The target is an RNA polymerase sigma-70 factor from Odoribacteraceae, possibly just one domain of it.

Target sequence: MGFDMENVLQAIRRREQGVFKQLFESYFKKMTLFAEYFLLDRGEAEDIVQEVFIDLWNNAPTLPEVSNLKSYLFTQVRNRSLNRLKHLHVEDNYKQWLLEAQAYAEIPEVEIDQDMLKKVYDVIEELPDQSKIIFKRCVLDGKKYKEVAEEMNISVNTVNTQMSRAYKFIRSRLGASFLILLSVI

Starting binder, the first template: MSKIEERMSEAMKKVIENSGGLSSSEAISRFWDALIDIFLDSDDDDDDEVLKLLNIFFSRFVRWVKKREKK

Structure prediction before any mutation:
Amino acid sequence: MGFDMENVLQAIRRREQGVFKQLFESYFKKMTLFAEYFLLDRGEAEDIVQEVFIDLWNNAPTLPEVSNLKSYLFTQVRNRSLNRLKHLHVEDNYKQWLLEAQAYAEIPEVEIDQDMLKKVYDVIEELPDQSKIIFKRCVLDGKKYKEVAEEMNISVNTVNTQMSRAYKFIRSRLGASFLILLSVI
Amino acid sequence: MSKIEERMSEAMKKVIENSGGLSSSEAISRFWDALIDIFLDSDDDDDDEVLKLLNIFFSRFVRWVKKREKK
């Protein structure tokens, strides 16, 4: 947001519709993609983002002093998305895995060695065929979900679902410390 | 992908190097700002890899900050 953060914050506090429209138009798409990463549902993600802007409007006069409005907005999206997952965790093991991954900020540091890497590769080879191919292309080959979807003539939603299944399978075999190994690969 | 991972790693290192006067919340906020900037600068609107890496790096950094506090 452009020229003067204090002027933008004051315009928000006054509920100037032009500023709200500009914020919505500037960030809605990226905020929705961000929420969708957690929720795996575009409609739910759009609802989260709309809720963030509704709350911004409703609480506008009391908006706290923030040093970075973009980061504040994405924090609100993140918090609401994770809270939504808590209410939905019974229905989807991927959502439960993602909540646990975010909670592992306190996971002890894990020393990576050759035996651990071998275990990861061995478990990857145990994945069901479609999940294995998709996971290898996304994680080992570094391809984007959209690229993999196009190459395999499947939807991006299918890639997301198969990646979720792959992570769940690997986690069940190797435990929580596996998430740290993925950050290296 | 390695370019984006390198940017996030560099951002993390810079916050760590400059953290010697920052509270844990200030350090976390600075890294979050950097991660969001990287995501917003992404040219690919469907880049789920950027979001995956963002969440991994953020979780790792928060863990590092909390481990530092316990000392």
């Amino acid at each position: 947001m452009g020229f003067d953060m204090e002027n933008v914050l004051q315009a928000i506090r006054r509920r100037e519709q032009g500023v709200f429209k500009q914020l919505f138009e500037s960030y809605f798409k990226k905020m929705t993609l961000f929420a969708e990463y957690f929720l795996l549902d575009r409609g739910e993600a759009e609802d989260i983002v709309q809720e963030v802007f509704i709350d911004l409007w409703n609480n506008a006069p009391t908006l706290p002093e923030v040093s970075n409005l973009k980061s504040y907005l994405f924090t609100q999206v993140r918090n609401r998305s994770l809270n939504r997952l808590k209410h939905l965790h019974v229905e989807d093991n991927y959502k439960q895995w993602l909540l646990e991954a975010q909670a592992y900020a306190e996971i002890p540091e894990v020393e990576i060695d050759q035996d651990m890497l071998k275990k990861v590769y061995d478990v990857i080879e145990e994945l069901p065929d479609q999940s294995k191919i998709i996971f290898k292309r996304c994680v080992l080959d570094g391809k984007k979900y959209k690229e993999v979807a196009e190459e395999m003539n499947i939807s991006v939603n299918t890639v997301n679902t198969q990646m979720s299944r792959a992570y769940k399978f690997i986690r069940s075999r190797l435990g929580a410390s596996f998430l740290i190994l993925l950050s290296v690969i | 992908m390695s370019k984006i991972e390198e940017r996030m790693s560099e951002a993390m290192k810079k916050v760590i190097e400059n953290s010697g006067g920052l509270s844990s919340s200030e350090a976390i906020s600075r890294f979050w700002d950097a991660l969001i900037d990287i995501f917003l600068d992404s040219d690919d609107d469907d880049d789920d890899e950027v979001l995956k890496l963002l969440n991994i790096f953020f979780s790792r950094f928060v863990r590092w900050v909390k481990k530092r506090e316990k000392k």

Every structure and outcome here was computed by prediction, and none was measured in an assay.

In the first step, predicted binding with Ile56Gln + Val62Ala worsened sharply. Both positions lay in the binder's third helix, where Ile56 had no steady target contact and Val62 only grazed the target's Ala105. The variant could not be placed with confidence, and such sparse contacts do not explain why.

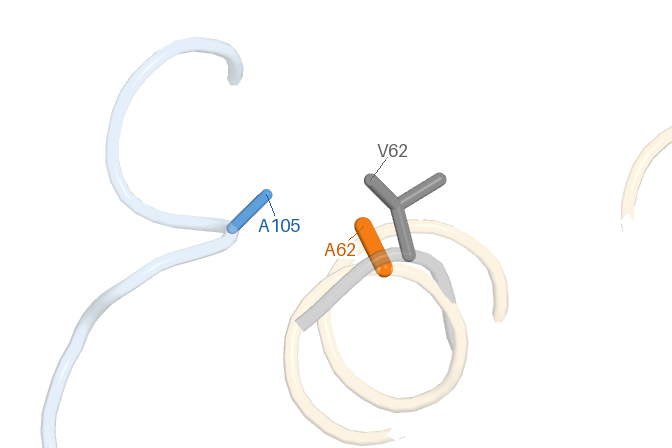
Val62Ala overlaid on the earlier pose near target Ala105, with the old side chain gray, the new one orange and target residues blue. These views use one predicted model apiece and draw its polar contacts as dashes; some don't hold up in repeat predictions, and the text doesn't count them.

With Asp44Met, the binder's predicted affinity for the target fell. Asp44, at the start of helix 3, had just brushed the target's Lys30. Methionine packed against both Lys30 and Leu33, but the binder's Asn55 lost its contact with target Phe38. Giving up a negative charge beside a lysine may have cost more than the new packing returned. The template kept its aspartate.

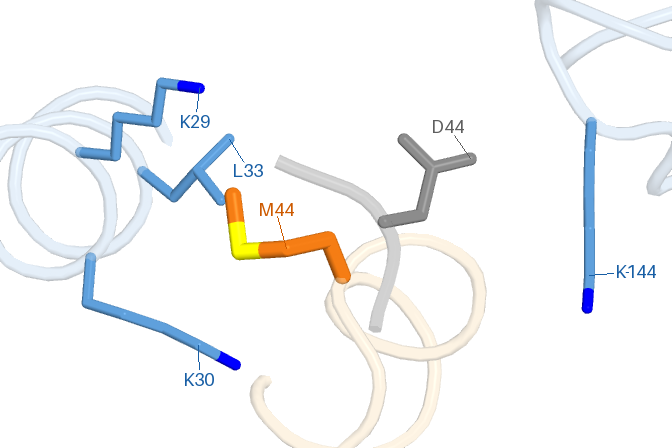
Asp44Met with target Lys29, Lys30, Leu33 and Lys144.

Per the model, Asp33Glu + Asp46Val probably impaired recognition of the target severely, leaving no reliable pose. Asp33, in helix 2, had rested against target Asn68 and hydrogen-bonded to Ser71, whereas Asp46, in helix 3, had no stable partner on the target. Glutamate keeps the charge but reaches one carbon farther, which might spoil that hydrogen bond, though the valine could also have contributed.

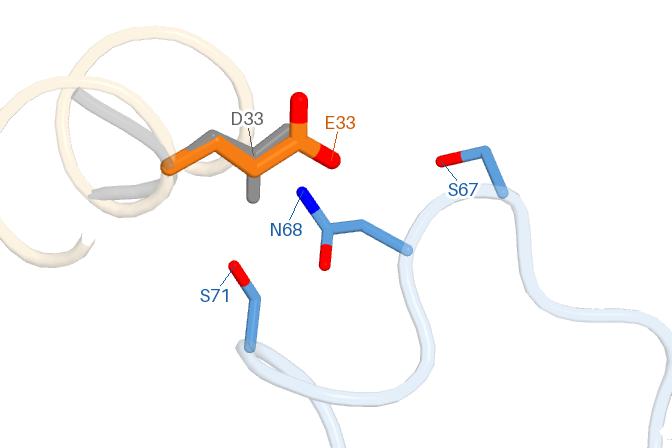
Asp33Glu overlaid on the earlier pose, with target Ser67, Asn68 and Ser71.

Asp46Asn + Ile56Tyr was predicted to be roughly binding-neutral. Position 46 still made no steady contact, while the larger tyrosine reached target Leu182. The pose shifted, with the binder's Asp44 gaining a salt bridge to target Lys30 and its Arg63 leaving target Glu106. These changes brought no net advantage, and neither edit was kept.

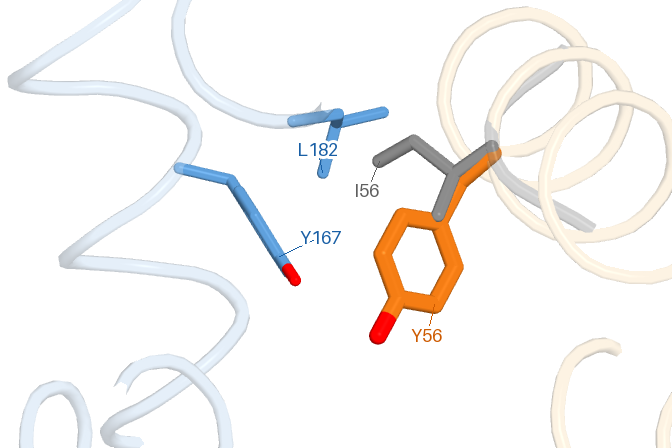
Ile56Tyr with target Tyr167 and Leu182, the old binder overlaid on the new pose.

As a result of Glu5Asp + Lys66Asp, much of the predicted affinity was lost. Neither Glu5 in helix 1 nor Lys66 in helix 3 had held a steady target contact, so the interface offers no direct reason why the pose became uncertain. Aspartate is a poor helix former, and two more of them may have unsettled the binder itself.

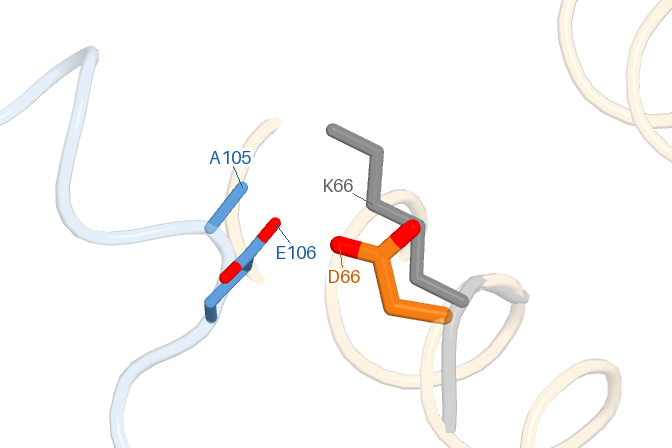
Lys66Asp overlaid on the earlier pose, near target Ala105 and Glu106.

Modelled binding with Phe39Glu + Asp46Glu worsened greatly, and no dependable pose emerged. Phe39, in helix 2, had packed against target Lys30, Phe34 and Phe74, with a backbone hydrogen bond to Lys30. Forcing a carboxylate against two aromatic rings seems a likelier culprit than lengthening Asp46, which had no regular contact, although this step did not separate the two.

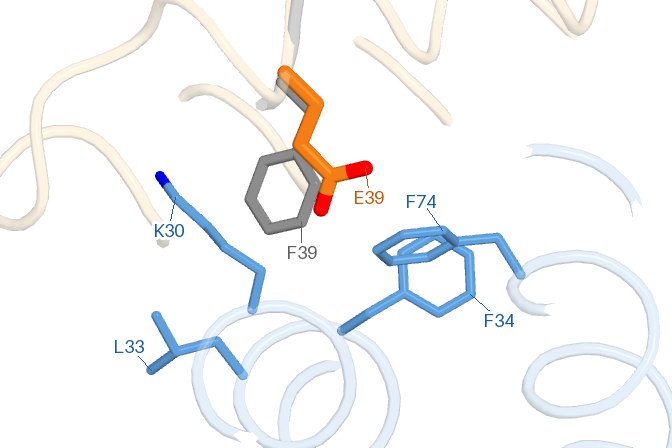
Phe39Glu overlaid on the earlier pose, with target Lys30, Leu33, Phe34 and Phe74.

With Phe39Ile alone, predicted affinity fell steeply. Isoleucine is hydrophobic, yet the model could no longer seat the binder convincingly. I infer that a greasy side chain was not enough here: the site formed by target Lys30, Phe34 and Phe74 appeared to need the reach and flat face of the ring, which a shorter, β-branched residue cannot supply.

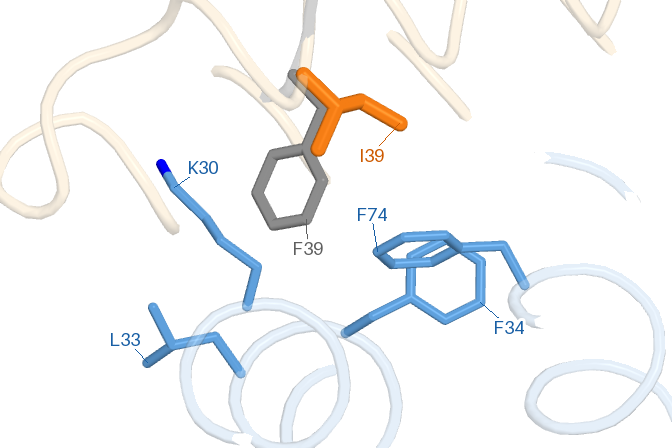
Phe39Ile overlaid on the earlier pose, with target Lys30, Leu33, Phe34 and Phe74.

According to the model, Leu51His probably did heavy damage to target recognition. Leu51 had anchored helix 3 on the target's Leu33, Phe34 and Tyr37, and the histidine variant had no trustworthy pose. An imidazole needs hydrogen-bond partners when buried, so it was presumably a poor match for this largely nonpolar patch. The starting design remained the template.

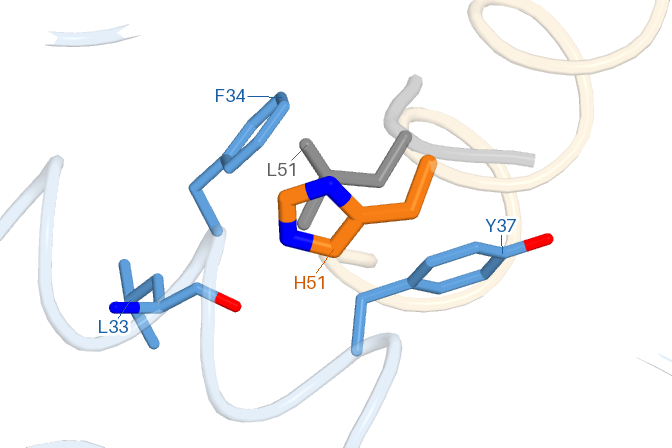
Leu51His overlaid on the earlier pose, with target Leu33, Phe34 and Tyr37.

Lys52Thr was a predicted gain for binding. The lysine, in helix 3, had only skimmed target Tyr37, whereas threonine packed against Tyr167. The pose shifted, and the binder's Asp44 and Asp48 formed salt bridges with target Lys30 and Arg171, respectively. Its Arg63 gave up target Glu106 and hydrogen-bonded to the backbone of Ser183. A short, uncharged side chain may have let the helix settle more comfortably against a surface bearing several positive charges. This variant became the template.

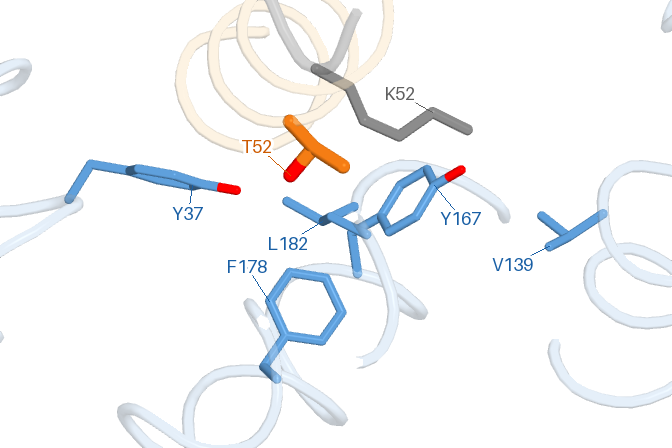
Lys52Thr with target Tyr37, Val139, Tyr167, Phe178 and Leu182.

Phe39Val + Leu54Phe caused a large loss of predicted affinity, and the binder's placement became uncertain. Both original residues had packed on target Phe34, Phe39 from helix 2 and Leu54 from helix 3. Valine plausibly shared isoleucine's shortcomings at position 39. Adding a ring at 54 did not compensate, though its own effect remains unknown.

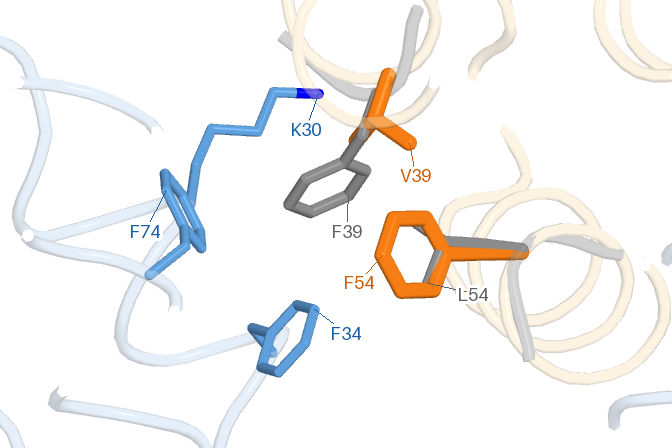
Phe39Val + Leu54Phe overlaid on the earlier pose, with target Lys30, Phe34 and Phe74.

Computed binding with Leu40Ala + Leu54Val worsened markedly, with no credible pose. Leu40, at the end of helix 2, had lain against target Tyr27, Phe74 and the long side chains of Lys30 and Lys70, while Leu54 had covered part of Phe34. Shortening both leucines probably left gaps in the hydrophobic contact, but the blame cannot be divided between them.

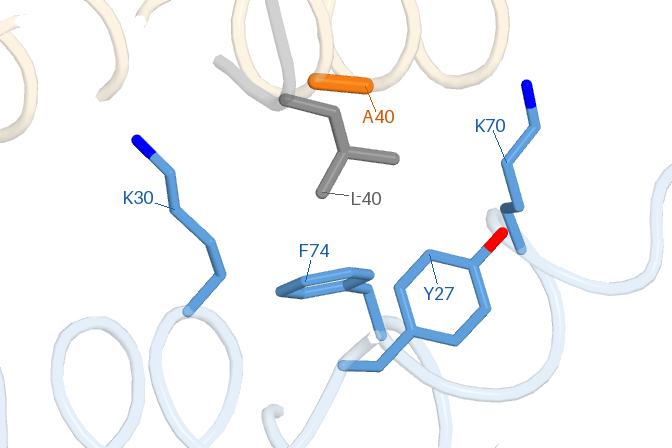
Leu40Ala overlaid on the earlier pose, with target Tyr27, Lys30, Lys70 and Phe74.

With Ser42Ala + Asn55Gly, expected affinity dropped far below the template's, and the model found no secure placement. Ser42, in the loop between helices 2 and 3, had hydrogen-bonded to target Lys30 through both backbone and side chain. Asn55 had lightly touched target Tyr37, Phe38 and Leu182. Alanine lacks the serine hydroxyl and glycine tends to loosen a helix, so either could have mattered.

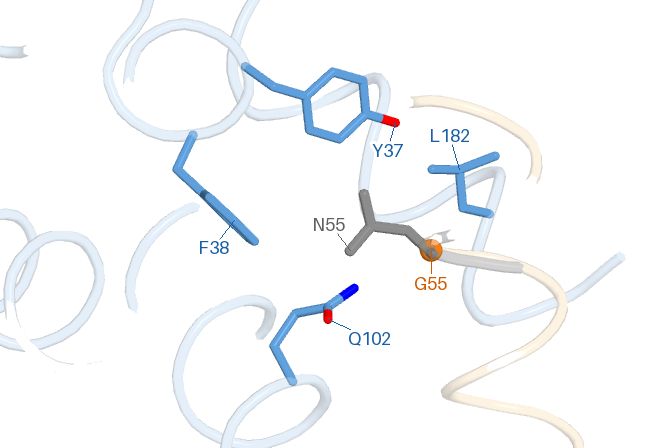
Asn55Gly overlaid on the earlier pose, with target Tyr37, Phe38, Gln102 and Leu182.

In the model, Met1Glu probably weakened recognition of the target drastically. The binder's N-terminal methionine had made only glancing contact with target Tyr145 and Lys146, yet the variant had no well-defined pose. The contacts do not account for so large an effect, and I would not call Met1 an anchor on this evidence.

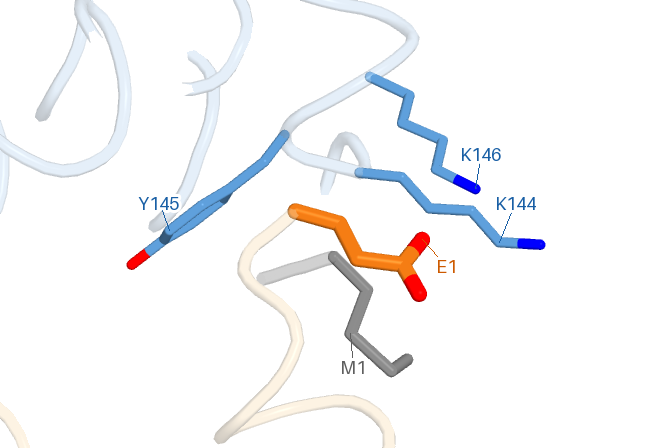
Met1Glu overlaid on the earlier pose, with target Lys144, Tyr145 and Lys146.

Asp48Phe + Ser59Pro, both in helix 3, was a computed gain for binding. Asp48 had packed on target Lys168 and paired with Arg171. Phenylalanine gave up that salt bridge but packed against both residues, as well as Tyr37 and Tyr167, a setting that suits a ring able to meet aromatic and cationic groups alike. Ser59 had lacked a steady contact, and proline merely brushed target Gln102 and Ala105. Elsewhere, the binder's Phe58 picked up packing on target Arg78, and its Asp44 lost the bridge to Lys30. The phenylalanine is the more obvious explanation, but neither edit was tested alone. Both joined Thr52 in the template.

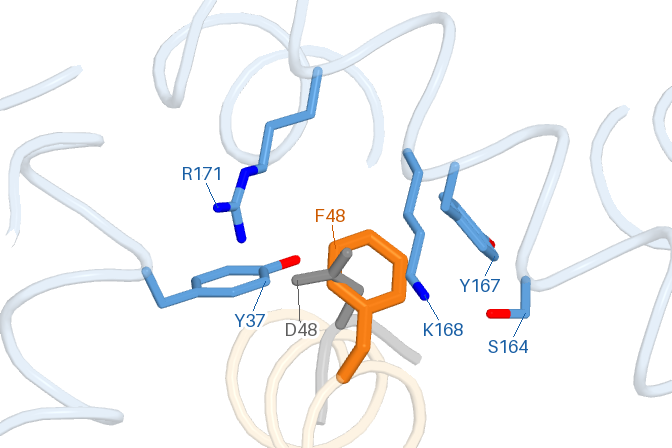
Asp48Phe with target Tyr37, Ser164, Tyr167, Lys168 and Arg171.

Through Asp33Gly + Glu49Pro, a great deal of predicted affinity was lost, along with any reliable pose. Glycine removed the side chain that had met target Asn68 and Ser71, and proline replaced a helix 3 glutamate that only grazed target Tyr145. Both can destabilize helices, so the cause may have been the missing hydrogen bond, a disturbed backbone or both.

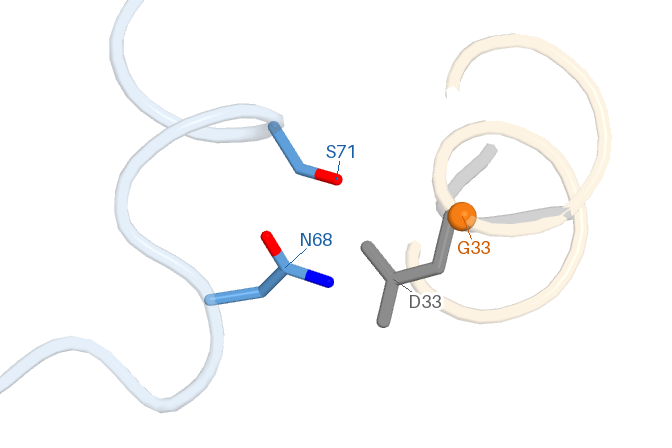
Asp33Gly overlaid on the earlier pose, with target Asn68 and Ser71.

Predicted binding with Asp33Phe worsened severely, and the complex could not be modelled confidently. This edit isolated position 33. A phenyl ring cannot hydrogen-bond to target Ser71 as the aspartate had, and it may have been too bulky beside Asn68. A need for a short, polar side chain would also fit the glutamate and glycine variants, though each carried a second edit.

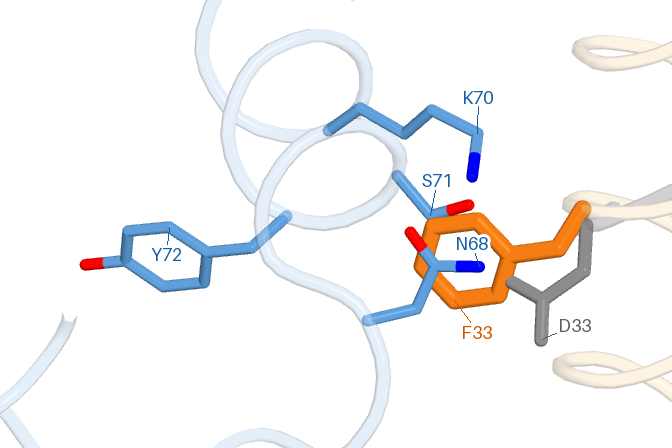
Asp33Phe overlaid on the earlier pose, with target Asn68, Lys70, Ser71 and Tyr72.

With Ser42Glu + Asp44Arg, modelled affinity fell a long way. Ser42's hydrogen bonds to target Lys30 gave way to a faint contact. Asp44, by then salt-bridged to target Lys29, became an arginine with no steady partner. The pose shifted, separating the binder's Ser2, Phe48 and Phe58 from target Tyr145, Arg171 and Arg78, respectively. Repulsion from the two lysines would fit, as would the loss of the serine's bonds. The template was unchanged.

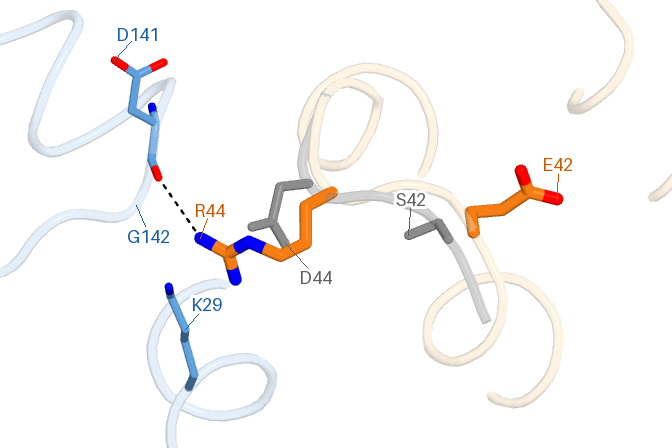
Ser42Glu + Asp44Arg with target Lys29, Asp141 and Gly142, the old binder overlaid on the new pose.

The best design overall carried Asp48Phe + Lys52Thr + Ser59Pro. Its modelled interface was confident, and its predicted binding was far better than that of the starting design.

Final sequence: MSKIEERMSEAMKKVIENSGGLSSSEAISRFWDALIDIFLDSDDDDDFEVLTLLNIFFPRFVRWVKKREKK

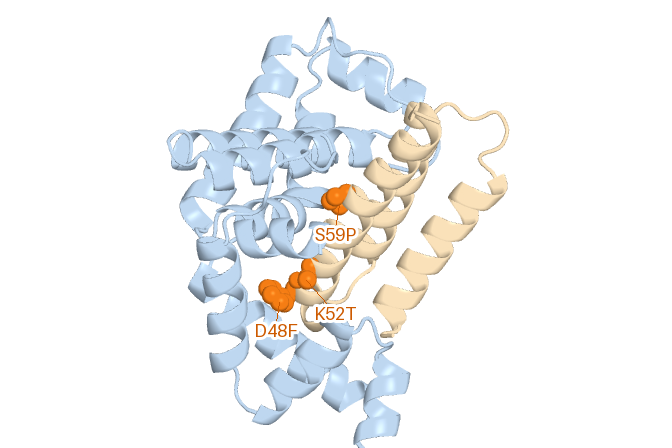
The whole final complex, with the target pale blue, the binder pale orange and the side chains that differ from the start as orange spheres.

The predictions favored a binder whose second and third helices covered the target's aromatic patch around Phe34, Tyr37 and Phe74. The clearest preferences on the binder were for a phenylalanine ring at 39 and a nonpolar leucine at 51. Leu40 and Leu54 extended that surface, as did Trp32, Ile36 and Phe58, which were never edited. Trp32 also hydrogen-bonded to target Thr75 and the backbone of Ser71.

Around this core, the model favored short polar residues: Asp33 facing target Ser71, and Ser42 and Asp44 by target Lys30 and Lys29. The binder's untested Asp37 and Asp47 added salt bridges to target Lys70 and Lys30. The predicted gains came along helix 3, with a small, uncharged threonine at 52, which ended up hydrogen-bonded to target Tyr37 and packed on Tyr167, and an aromatic ring at 48, introduced together with Pro59, against target Tyr37, Tyr167, Lys168 and Arg171.

The predictions argued against shrinking the hydrophobic anchors, putting polar groups in their place, adding bulk at 33 or removing the negative charge at 44. Even positions with little target contact could not be assumed free to change.